# A minibinder for a probable nicotinate-nucleotide adenylyltransferase

The target, a probable nicotinate-nucleotide adenylyltransferase from Actinomycetota: MIKIKNCAIFGGTFDPIHNGHLHLIKSILDLERFERLVIVPAGDPWQKDTEASSNQRLEMLELAIAGVGVEISNCELNRVGPSYAIDTVKELRDEFPAEQYTWVLGSDAFAKIETWHKIEELVELVDFLVVVRPGSSSPTPSLKMRFEIIELGALDISATAIRKKVATRQSVAELVPAQVWQYIKANGLYGAA

The starting 63-residue minibinder: SARMEEKVEERERHIEVRIYIYDDDGYWPVFSVVFPKDSDPDYKKERAEKLLKKARKQMEKLQ

Predicted starting complex, target first:
């Protein structure tokens, strides 16, 4: 069967998915380098504390990316125990066959890349695309690996700031897709009334 | 020894300036910046020169 050439992987907690994530997703697609972009929501108990459940984060993600032309993989959400990028890549190779995989991440995560579980094996399986704001930099690792630091325009939006605004009765209508904001309110997420 | 190459790649809506490094294992891009097609040429030159400076620093780490 025909494999695609390059599959991009974008992991995140998405608590909630917001317009900053969507802007990044669109920017990645506009590079015209990847035949597929797979969004991987992080597993709850071993990655981060999250306020929305795994199912709620997934539902908001599905609402946000409807018609955008990207895929979601539930592999981390379905995993029992800790979720490591090396395991995710191995599962995605079966789920979404491609000749090459590119792990998309920010500079904060890349600064800690040498601490990732089995990083010496992981670097043989994927390239890294490190997104930074124009004029910003990223520390580069001592470990030899294939990475590209790319300056892309970005929106200054954070999920933490959104959760705080909702908890203090502030509207986030301009920070998330309308359907996501409706979902947050309907389900009382983050202290919404 | 390692060496660098700058490539300008034109796409439908934007231009990429990518800096590649070549060594014994092959080559790959290491630094990129993306411009809208209507960007100021002087601004593009300034940003490209900054990328080359970053790439030279990275090449020193490969030595």
């Amino acid at each position: 069967m025909i494999k695609i050439k390059n599959c991009a992987i974008f992991g995140g907690t998405f608590d909630p998915i917001h317009n900053g994530h969507l802007h990044l997703i669109k920017s990645i697609l506009d590079l015209e380098r990847f035949e597929r972009l797979v969004i991987v929501p992080a597993g709850d108990p071993w990655q981060k504390d999250t306020e929305a459940s795994s199912n709620q984060r997934l539902e908001m993600l599905e609402l946000a990316i409807a018609g955008v032309g990207v895929e979601i993989s539930n592999c981390e959400l379905n995993r029992v125990g800790p979720s490591y990028a090396i395991d995710t890549v191995k599962e995605l190779r079966d789920e979404f066959p491609a000749e090459q995989y590119t792990w998309v991440l920010g500079s904060d995560a890349f600064a800690k890349i040498e601490t990732w579980h089995k990083i010496e094996e992981l670097v043989e399986l994927v390239d890294f695309l490190v997104v930074v704001r124009p004029g910003s930099s990223s520390p580069t690792p001592s470990l030899k690996m294939r990475f590209e630091i790319i300056e892309l325009g970005a929106l200054d939006i954070s999920a933490t700031a959104i959760r705080k605004k909702v908890a203090t009765r502030q509207s986030v209508a301009e920070l998330v897709p309308a359907q996501v904001w409706q979902y947050i309110k309907a389900n009382g997420l983050y202290g919404a009334a | 020894s390692a060496r660098m190459e700058e490539k300008v790649e034109e796409r439908e809506r934007h231009i990429e300036v990518r800096i590649y490094i070549y060594d014994d294992d092959g080559y790959w891009p290491v630094f990129s910046v993306v411009f809208p097609k209507d960007s100021d040429p002087d601004y593009k030159k300034e940003r490209a020169e900054k990328l080359l400076k970053k790439a030279r620093k990275q090449m020193e780490k490969l030595q």

The site centers on the target strand running from R146 to E151, which pairs with the binder's third strand through backbone hydrogen bonds. The binder's helix lies beside target S136 and T140, while its second strand and nearby loops face target L31, E32, R33 and K144. All structures and binding outcomes here are computed predictions, and none comes from an assay.

Each design is built on and compared with the baseline, the best design up to that point. Substitutions always refer to the binder.

## The helix and the pairing strand

Q58Y/M59K changes two helix residues. Q58 hydrogen-bonds to target T140 and rests against it, while M59 has no regular partner. Introduce the pair and predicted binding improves, making this the baseline. Y58 gives up the hydrogen bond but lies against both T140 and F147 of the target. With K59 making no lasting contact, the tyrosine's broad ring is the likelier cause, although the two are not tested apart.

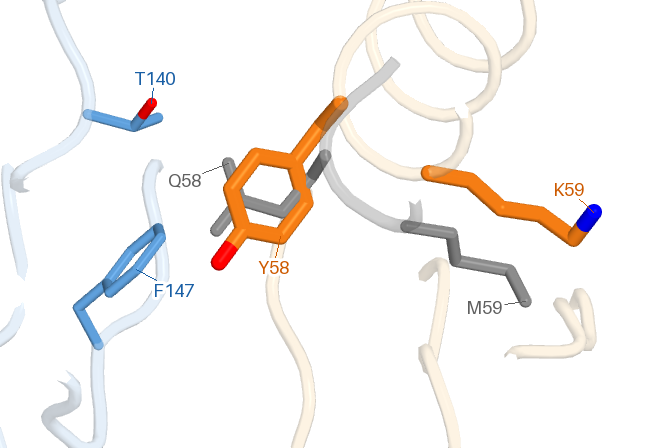
Q58Y/M59K beside target T140 and F147, with old side chains in gray, new ones in orange and target residues in blue. Only one of the repeated predictions is pictured each time, with dashes for its possible hydrogen bonds; the description keeps to bonds found in a majority of the models.

V30A/V33P alters the third strand, where V30 touches target F147 and pairs with the backbone of I149, and V33 sits against target E151. The predicted change in binding is a large decrease, and the baseline stands. No reliable bound arrangement emerges. Proline lacks an amide hydrogen and bends the backbone away from regular strand geometry, so it is the natural suspect.

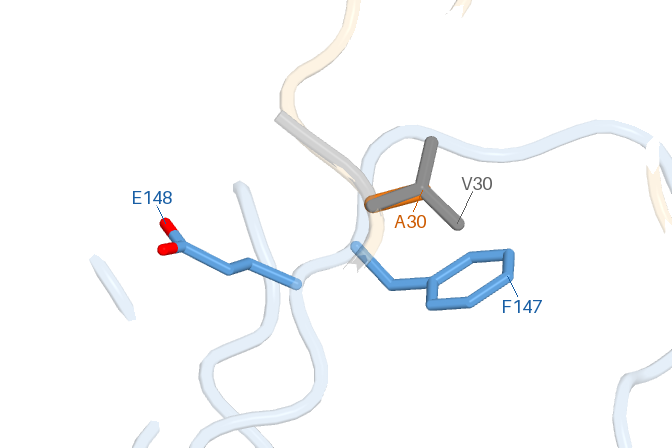
V30A with target F147 and E148.

K50F replaces a helix lysine that has no consistent contact with the target. The predicted call is enhanced binding, and F50 joins the baseline. The ring only grazes target S136 and E151, and binder K54 loses its hydrogen bond to the S136 backbone. These contacts do little to explain the gain, though a ring may cover this edge of the site better than a flexible, charged chain.

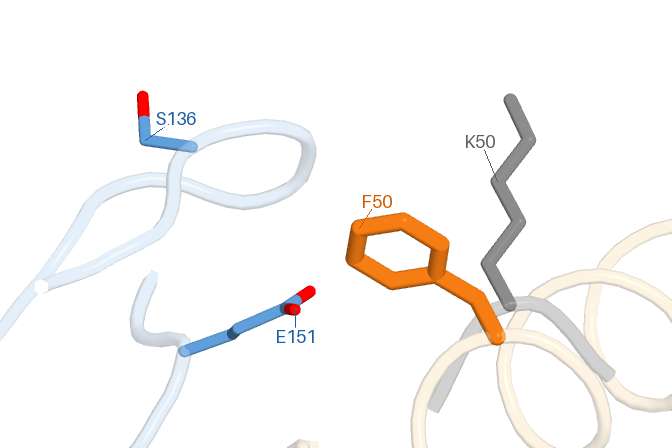
K50F with target S136 and E151.

S32A removes a third-strand hydroxyl that hydrogen-bonds to target E148, at a position whose backbone pairs with target I149 and E151. Make this substitution and predicted binding declines, so serine stays. A32 keeps the backbone pairing and touches target E148 and I150. The loss therefore probably comes from leaving the E148 carboxylate without the hydroxyl as a partner.

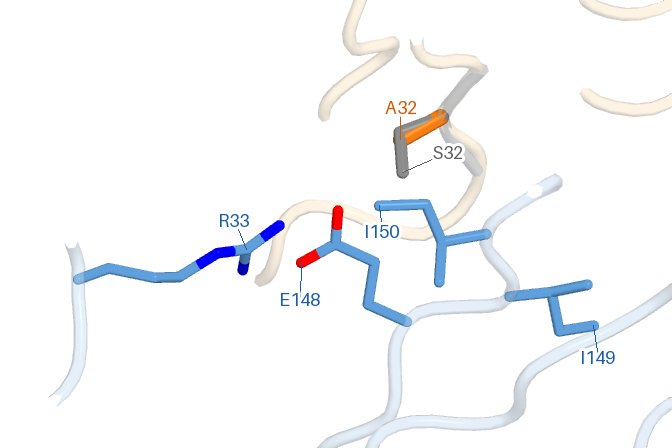
S32A with target R33, E148, I149 and I150.

P29A/V33A puts alanine at two third-strand positions, where P29 contacts target E148 and V33 contacts target E151. Computed binding shows a large increase, and both enter the baseline. A29 now meets target F147, A33 still meets E151, and binder V30 gains backbone pairing with F147. Farther off, binder E12 forms a backbone hydrogen bond to target E32, and binder H14 settles against target L31. Removing proline plausibly lets the strands pair over a longer stretch, but the smaller residue at 33 may share the credit.

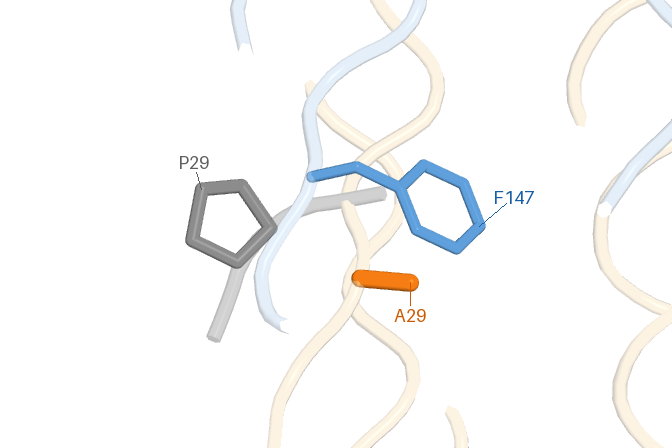
P29A with target F147, the old binder laid onto the new pose.

## Across the binder's sheet

K7E reverses a charge on the first strand, at a residue with no regular target partner. It is predicted to do essentially nothing to binding and is not kept. E7 also stays clear of the target. Binder E12 and H14 lose their contacts with target E32 and L31, which suggests that those contacts contribute little.

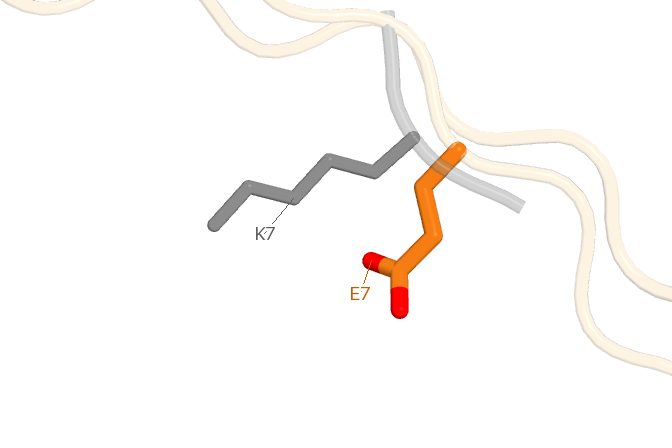
K7E, with no target residue close enough to be drawn.

V30A now comes alone. V30 pairs with the backbone of target F147 and I149 and leans on E148. Introduce alanine and there is no real shift in predicted binding, so the baseline keeps valine. A30 makes the same contacts, although the salt bridge from binder R18 to target E148 disappears. Position 30 seems to work mainly through its backbone, which points further to proline as the trouble in V30A/V33P.

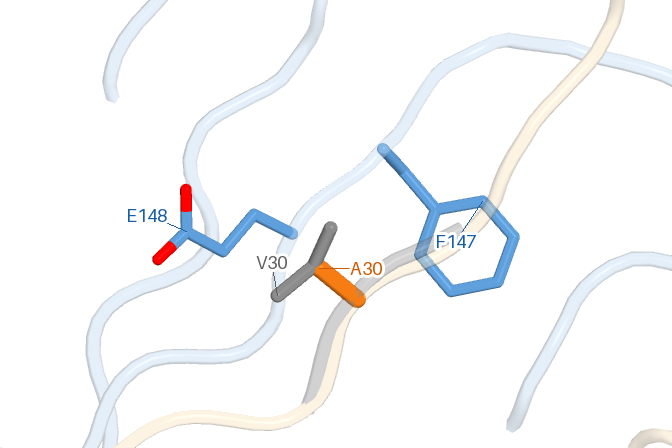
V30A with target F147 and E148.

G26Y/V30K/F50Y/K61S spans the third strand and the helix. G26 skims target R146, V30 pairs with the target strand, F50 by now rests on target G135, and K61 hydrogen-bonds to the side chain and backbone of target T140. The predicted change is a decrease in binding, and the set is dropped. Y26 and K30 keep their predecessors' contacts, Y50 only brushes target G135 to S137 and E151, and S61 no longer holds T140. The lost hydrogen bonds and looser ring are plausible costs, but no substitution can be singled out.

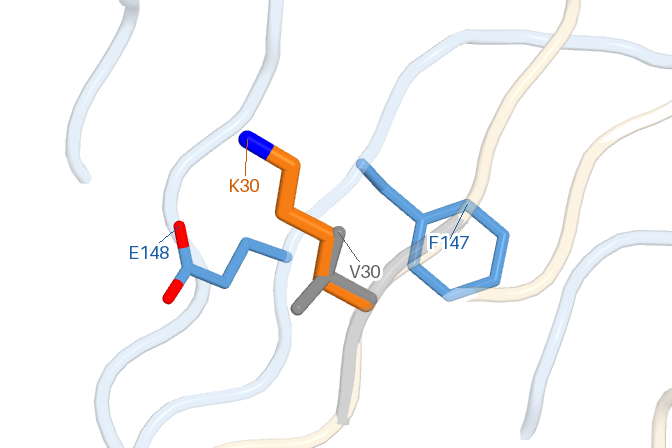
V30K with target F147 and E148.

E16Q neutralizes a second-strand glutamate that forms a salt bridge with target R33 but also sits near the negative target E148. The prediction is for about the same binding, and the baseline holds. Q16 hydrogen-bonds to the backbone of target L31 instead. The new bond and the relief from repulsion may roughly offset the lost salt bridge.

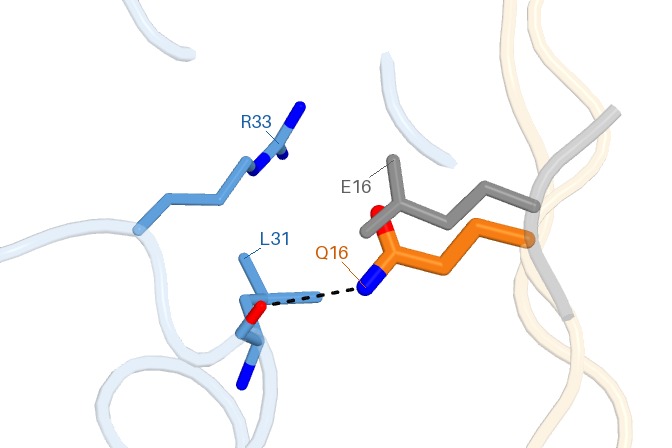
E16Q with target L31 and R33.

W28E replaces a third-strand tryptophan lying across target D127, R146 and F147. Put glutamate here and computed binding hardly moves, so the substitution is not adopted. E28 makes only glancing contact with target M145, R146 and F147. The large ring is evidently dispensable in this baseline, perhaps because attraction to the positive R146 compensates, though no salt bridge appears.

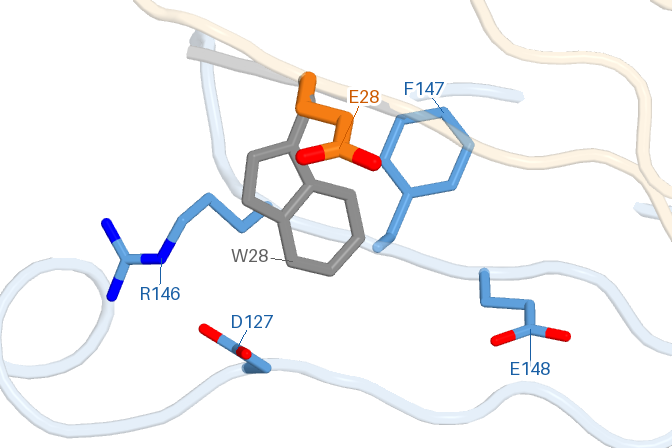
W28E with target D127, R146, F147 and E148.

R18T/S32P changes both a second-strand arginine, which forms a salt bridge with target E148 near the positive target R33, and the serine that bonds to E148 and pairs with target I149 and E151. Predicted binding falls steeply, leaving the baseline in place. The complex cannot be modelled with confidence. Proline at 32 removes both the hydroxyl and a backbone donor in the middle of the pairing, which could be enough, though losing R18 may add to the damage.

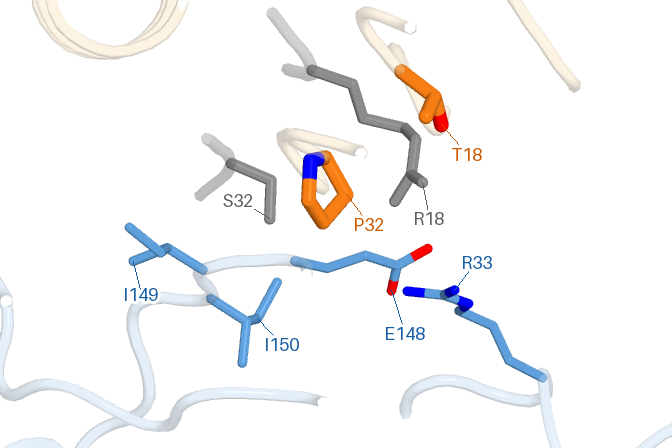
R18T/S32P with target R33, E148, I149 and I150.

## The flanks of the strand pairing

R13Y/Y27D touches both ends of the sheet. Loop residue R13 makes a backbone hydrogen bond to target E32, and third-strand Y27 lies against target K144. The predicted call is reduced binding, and neither is kept. Y13 has no lasting contact, while D27 stays against K144 and adds a salt bridge. That charge pair apparently does not repay the loss of the ring, the loop contact or both.

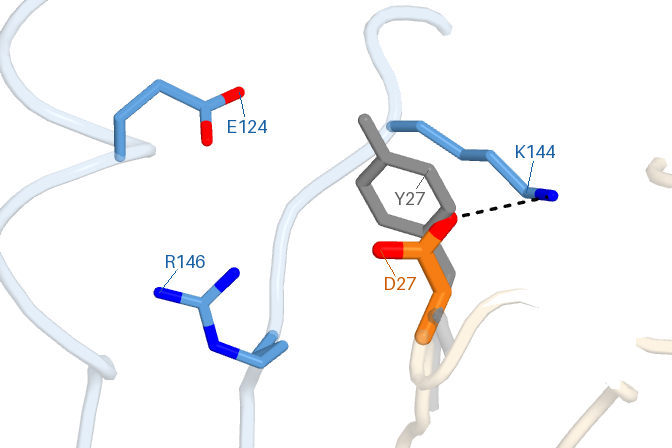
Y27D with target E124, K144 and R146.

R18L/A33W replaces the arginine bridging to target E148 and the alanine against target E151. Introduce both and predicted binding declines sharply, so the baseline is unchanged. L18 scarcely reaches target R33 and E148, while W33 still contacts E151. The salt bridge also vanished with V30A at no evident cost, so a bulky tryptophan crowding the strand is a reasonable suspect. Burying polar target residues beside leucine could also contribute.

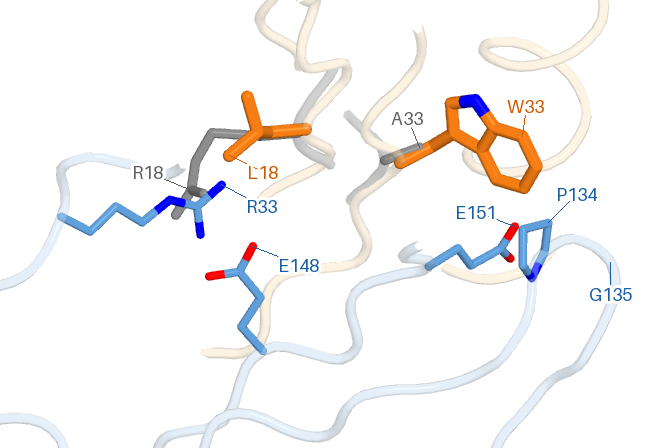
R18L/A33W with target R33, P134, G135, E148 and E151.

E16Q/V30A/A48V/L51A combines two earlier substitutions with two in the helix. E16 bridges to target R33, V30 pairs with the target strand, A48 has no regular partner, and L51 grazes target E151. The computed change is an increase in binding, and all four enter the baseline. Q16 rests against target L31 and hydrogen-bonds to its backbone and to target R33. Binder R11 gains a hydrogen bond to the L31 backbone and a salt bridge with target E32. A30 keeps its pairing, and neither V48 nor A51 holds the target. Since E16Q and V30A were each neutral alone, the gain probably needs the helix substitutions or the combination, perhaps through a shift in how helix and sheet fit together.

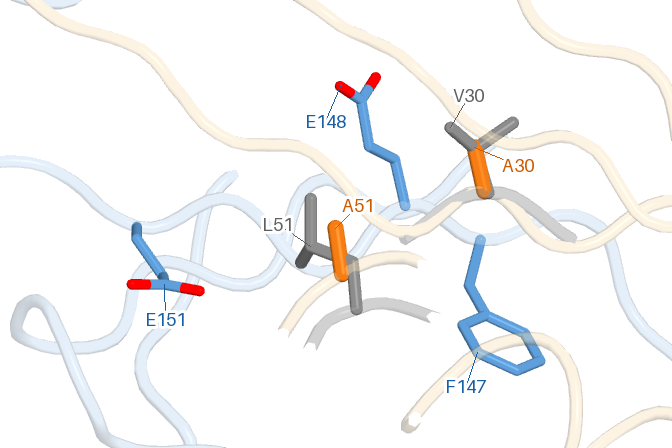
V30A and L51A with target F147, E148 and E151.

R11F/W28L replaces the loop arginine that now grips target L31 and E32, and the tryptophan that covers target D127, R146 and F147. The prediction is much weaker binding, and the pair is set aside. F11 touches E32 but can form neither of arginine's polar bonds. L28 keeps backbone pairing with F147 while its side chain meets target K144, and binder Y27 loses target E124. The earlier tolerance of W28E casts suspicion on R11F, although leucine is a different replacement in a different baseline.

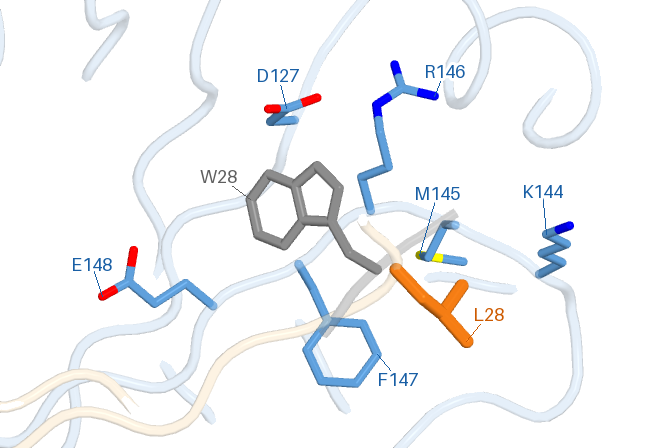
W28L with target D127, K144, M145, R146, F147 and E148.

## The turn facing target K144

D23R/D25Q removes aspartates in the second strand and the following loop, both salt-bridged to target K144. Make the exchange and predicted binding stays about level, so the baseline keeps both aspartates. R23 lies against K144 despite their shared positive charge, and Q25 only brushes it. Binder D24 takes over the salt bridge, which may explain the tolerance. Binder R11 also loses its salt bridge to target E32, so that bond alone appears not to be essential.

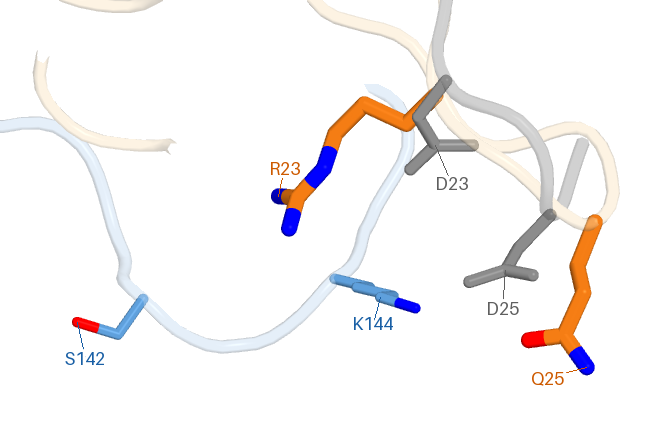
D23R/D25Q with target S142 and K144.

D25A/Y27Q/W28Y/A30L reworks the turn and third strand. D25 bridges to target K144, and Y27 hydrogen-bonds to target E124 while lying against K144 and M145. W28 covers target D127, R146 and F147, and A30 pairs with the target strand. The predicted change is a large drop in binding, and none is retained. A25 loses hold of the target, Q27 and Y28 make only faint contact around R146, and L30 preserves the pairing. Binder R11 and Q16 also lose contacts with target L31. Loosening both aromatic positions together is a likely cause, though not an isolated one.

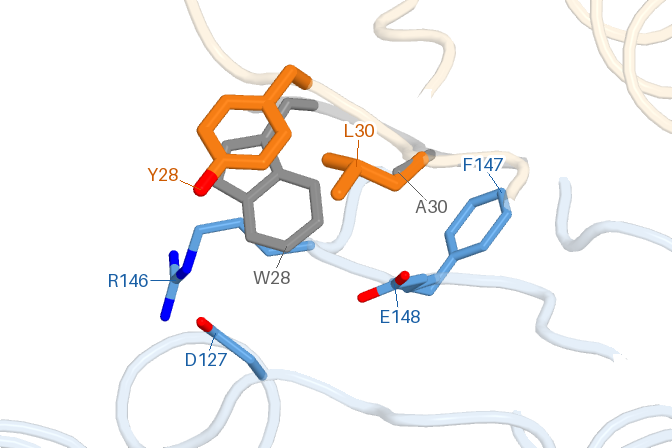
W28Y and A30L with target D127, R146, F147 and E148.

D25N removes just the charge of the loop aspartate paired with target K144. The predicted call is no appreciable effect on binding, and the baseline stays. N25 has no regular partner. Binder Y27 trades target E124 for the backbone of M145, binder W28 loses its backbone bond to target F147, and binder R18 regains its salt bridge with target E148. The D25 salt bridge seems dispensable, with nearby contacts able to rearrange.

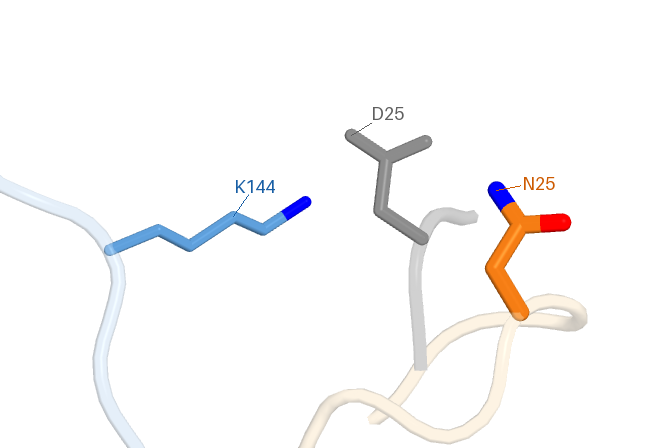
D25N with target K144.

## The complete interface

The best design overall carries E16Q/P29A/V30A/V33A/A48V/K50F/L51A/Q58Y/M59K. Its interface is modelled with confidence, and its predicted binding is far better than that of the starting design.

Its sequence: SARMEEKVEERERHIQVRIYIYDDDGYWAAFSAVFPKDSDPDYKKERVEFALKKARKYKEKLQ

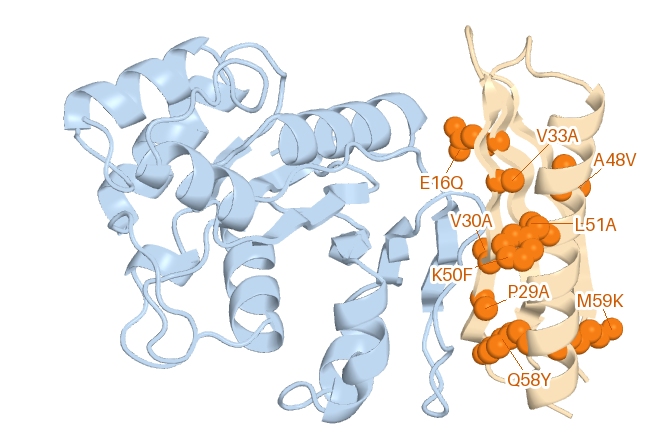
The whole final complex, with the target in pale blue, the binder in pale orange and side chains that differ from the start as orange spheres.

## What the target wants

Above all, the predictions favor an uninterrupted binder strand paired with target F147, I149 and E151 through binder positions 28, 30 and 32. Position 32 wants serine, whose hydroxyl reaches target E148. Alanine suits 29 and 33, and either alanine or valine serves at 30. Proline in this stretch and tryptophan at 33 are best avoided, though the evidence for both comes from paired substitutions.

On the binder's helix, the predictions favor phenylalanine at 50, beside target G135 and S136, and probably tyrosine at 58, over target T140 and F147. The best design also keeps R47 and K54 paired with target E151, and K61 hydrogen-bonded to target T140.

On the flanks, it uses R11 and Q16 to offer polar bonds to target L31, E32 and R33. Binder R11, R18 and Y27 are worth keeping, since each design that replaces one has weaker predicted binding, although always alongside other substitutions. Binder position 7, the individual salt bridges to target K144 and, more cautiously, W28 leave room for change. Added salt bridges are no guarantee of a predicted gain here, and the predictions favor securing the strand pairing and the helix's aromatic contacts first.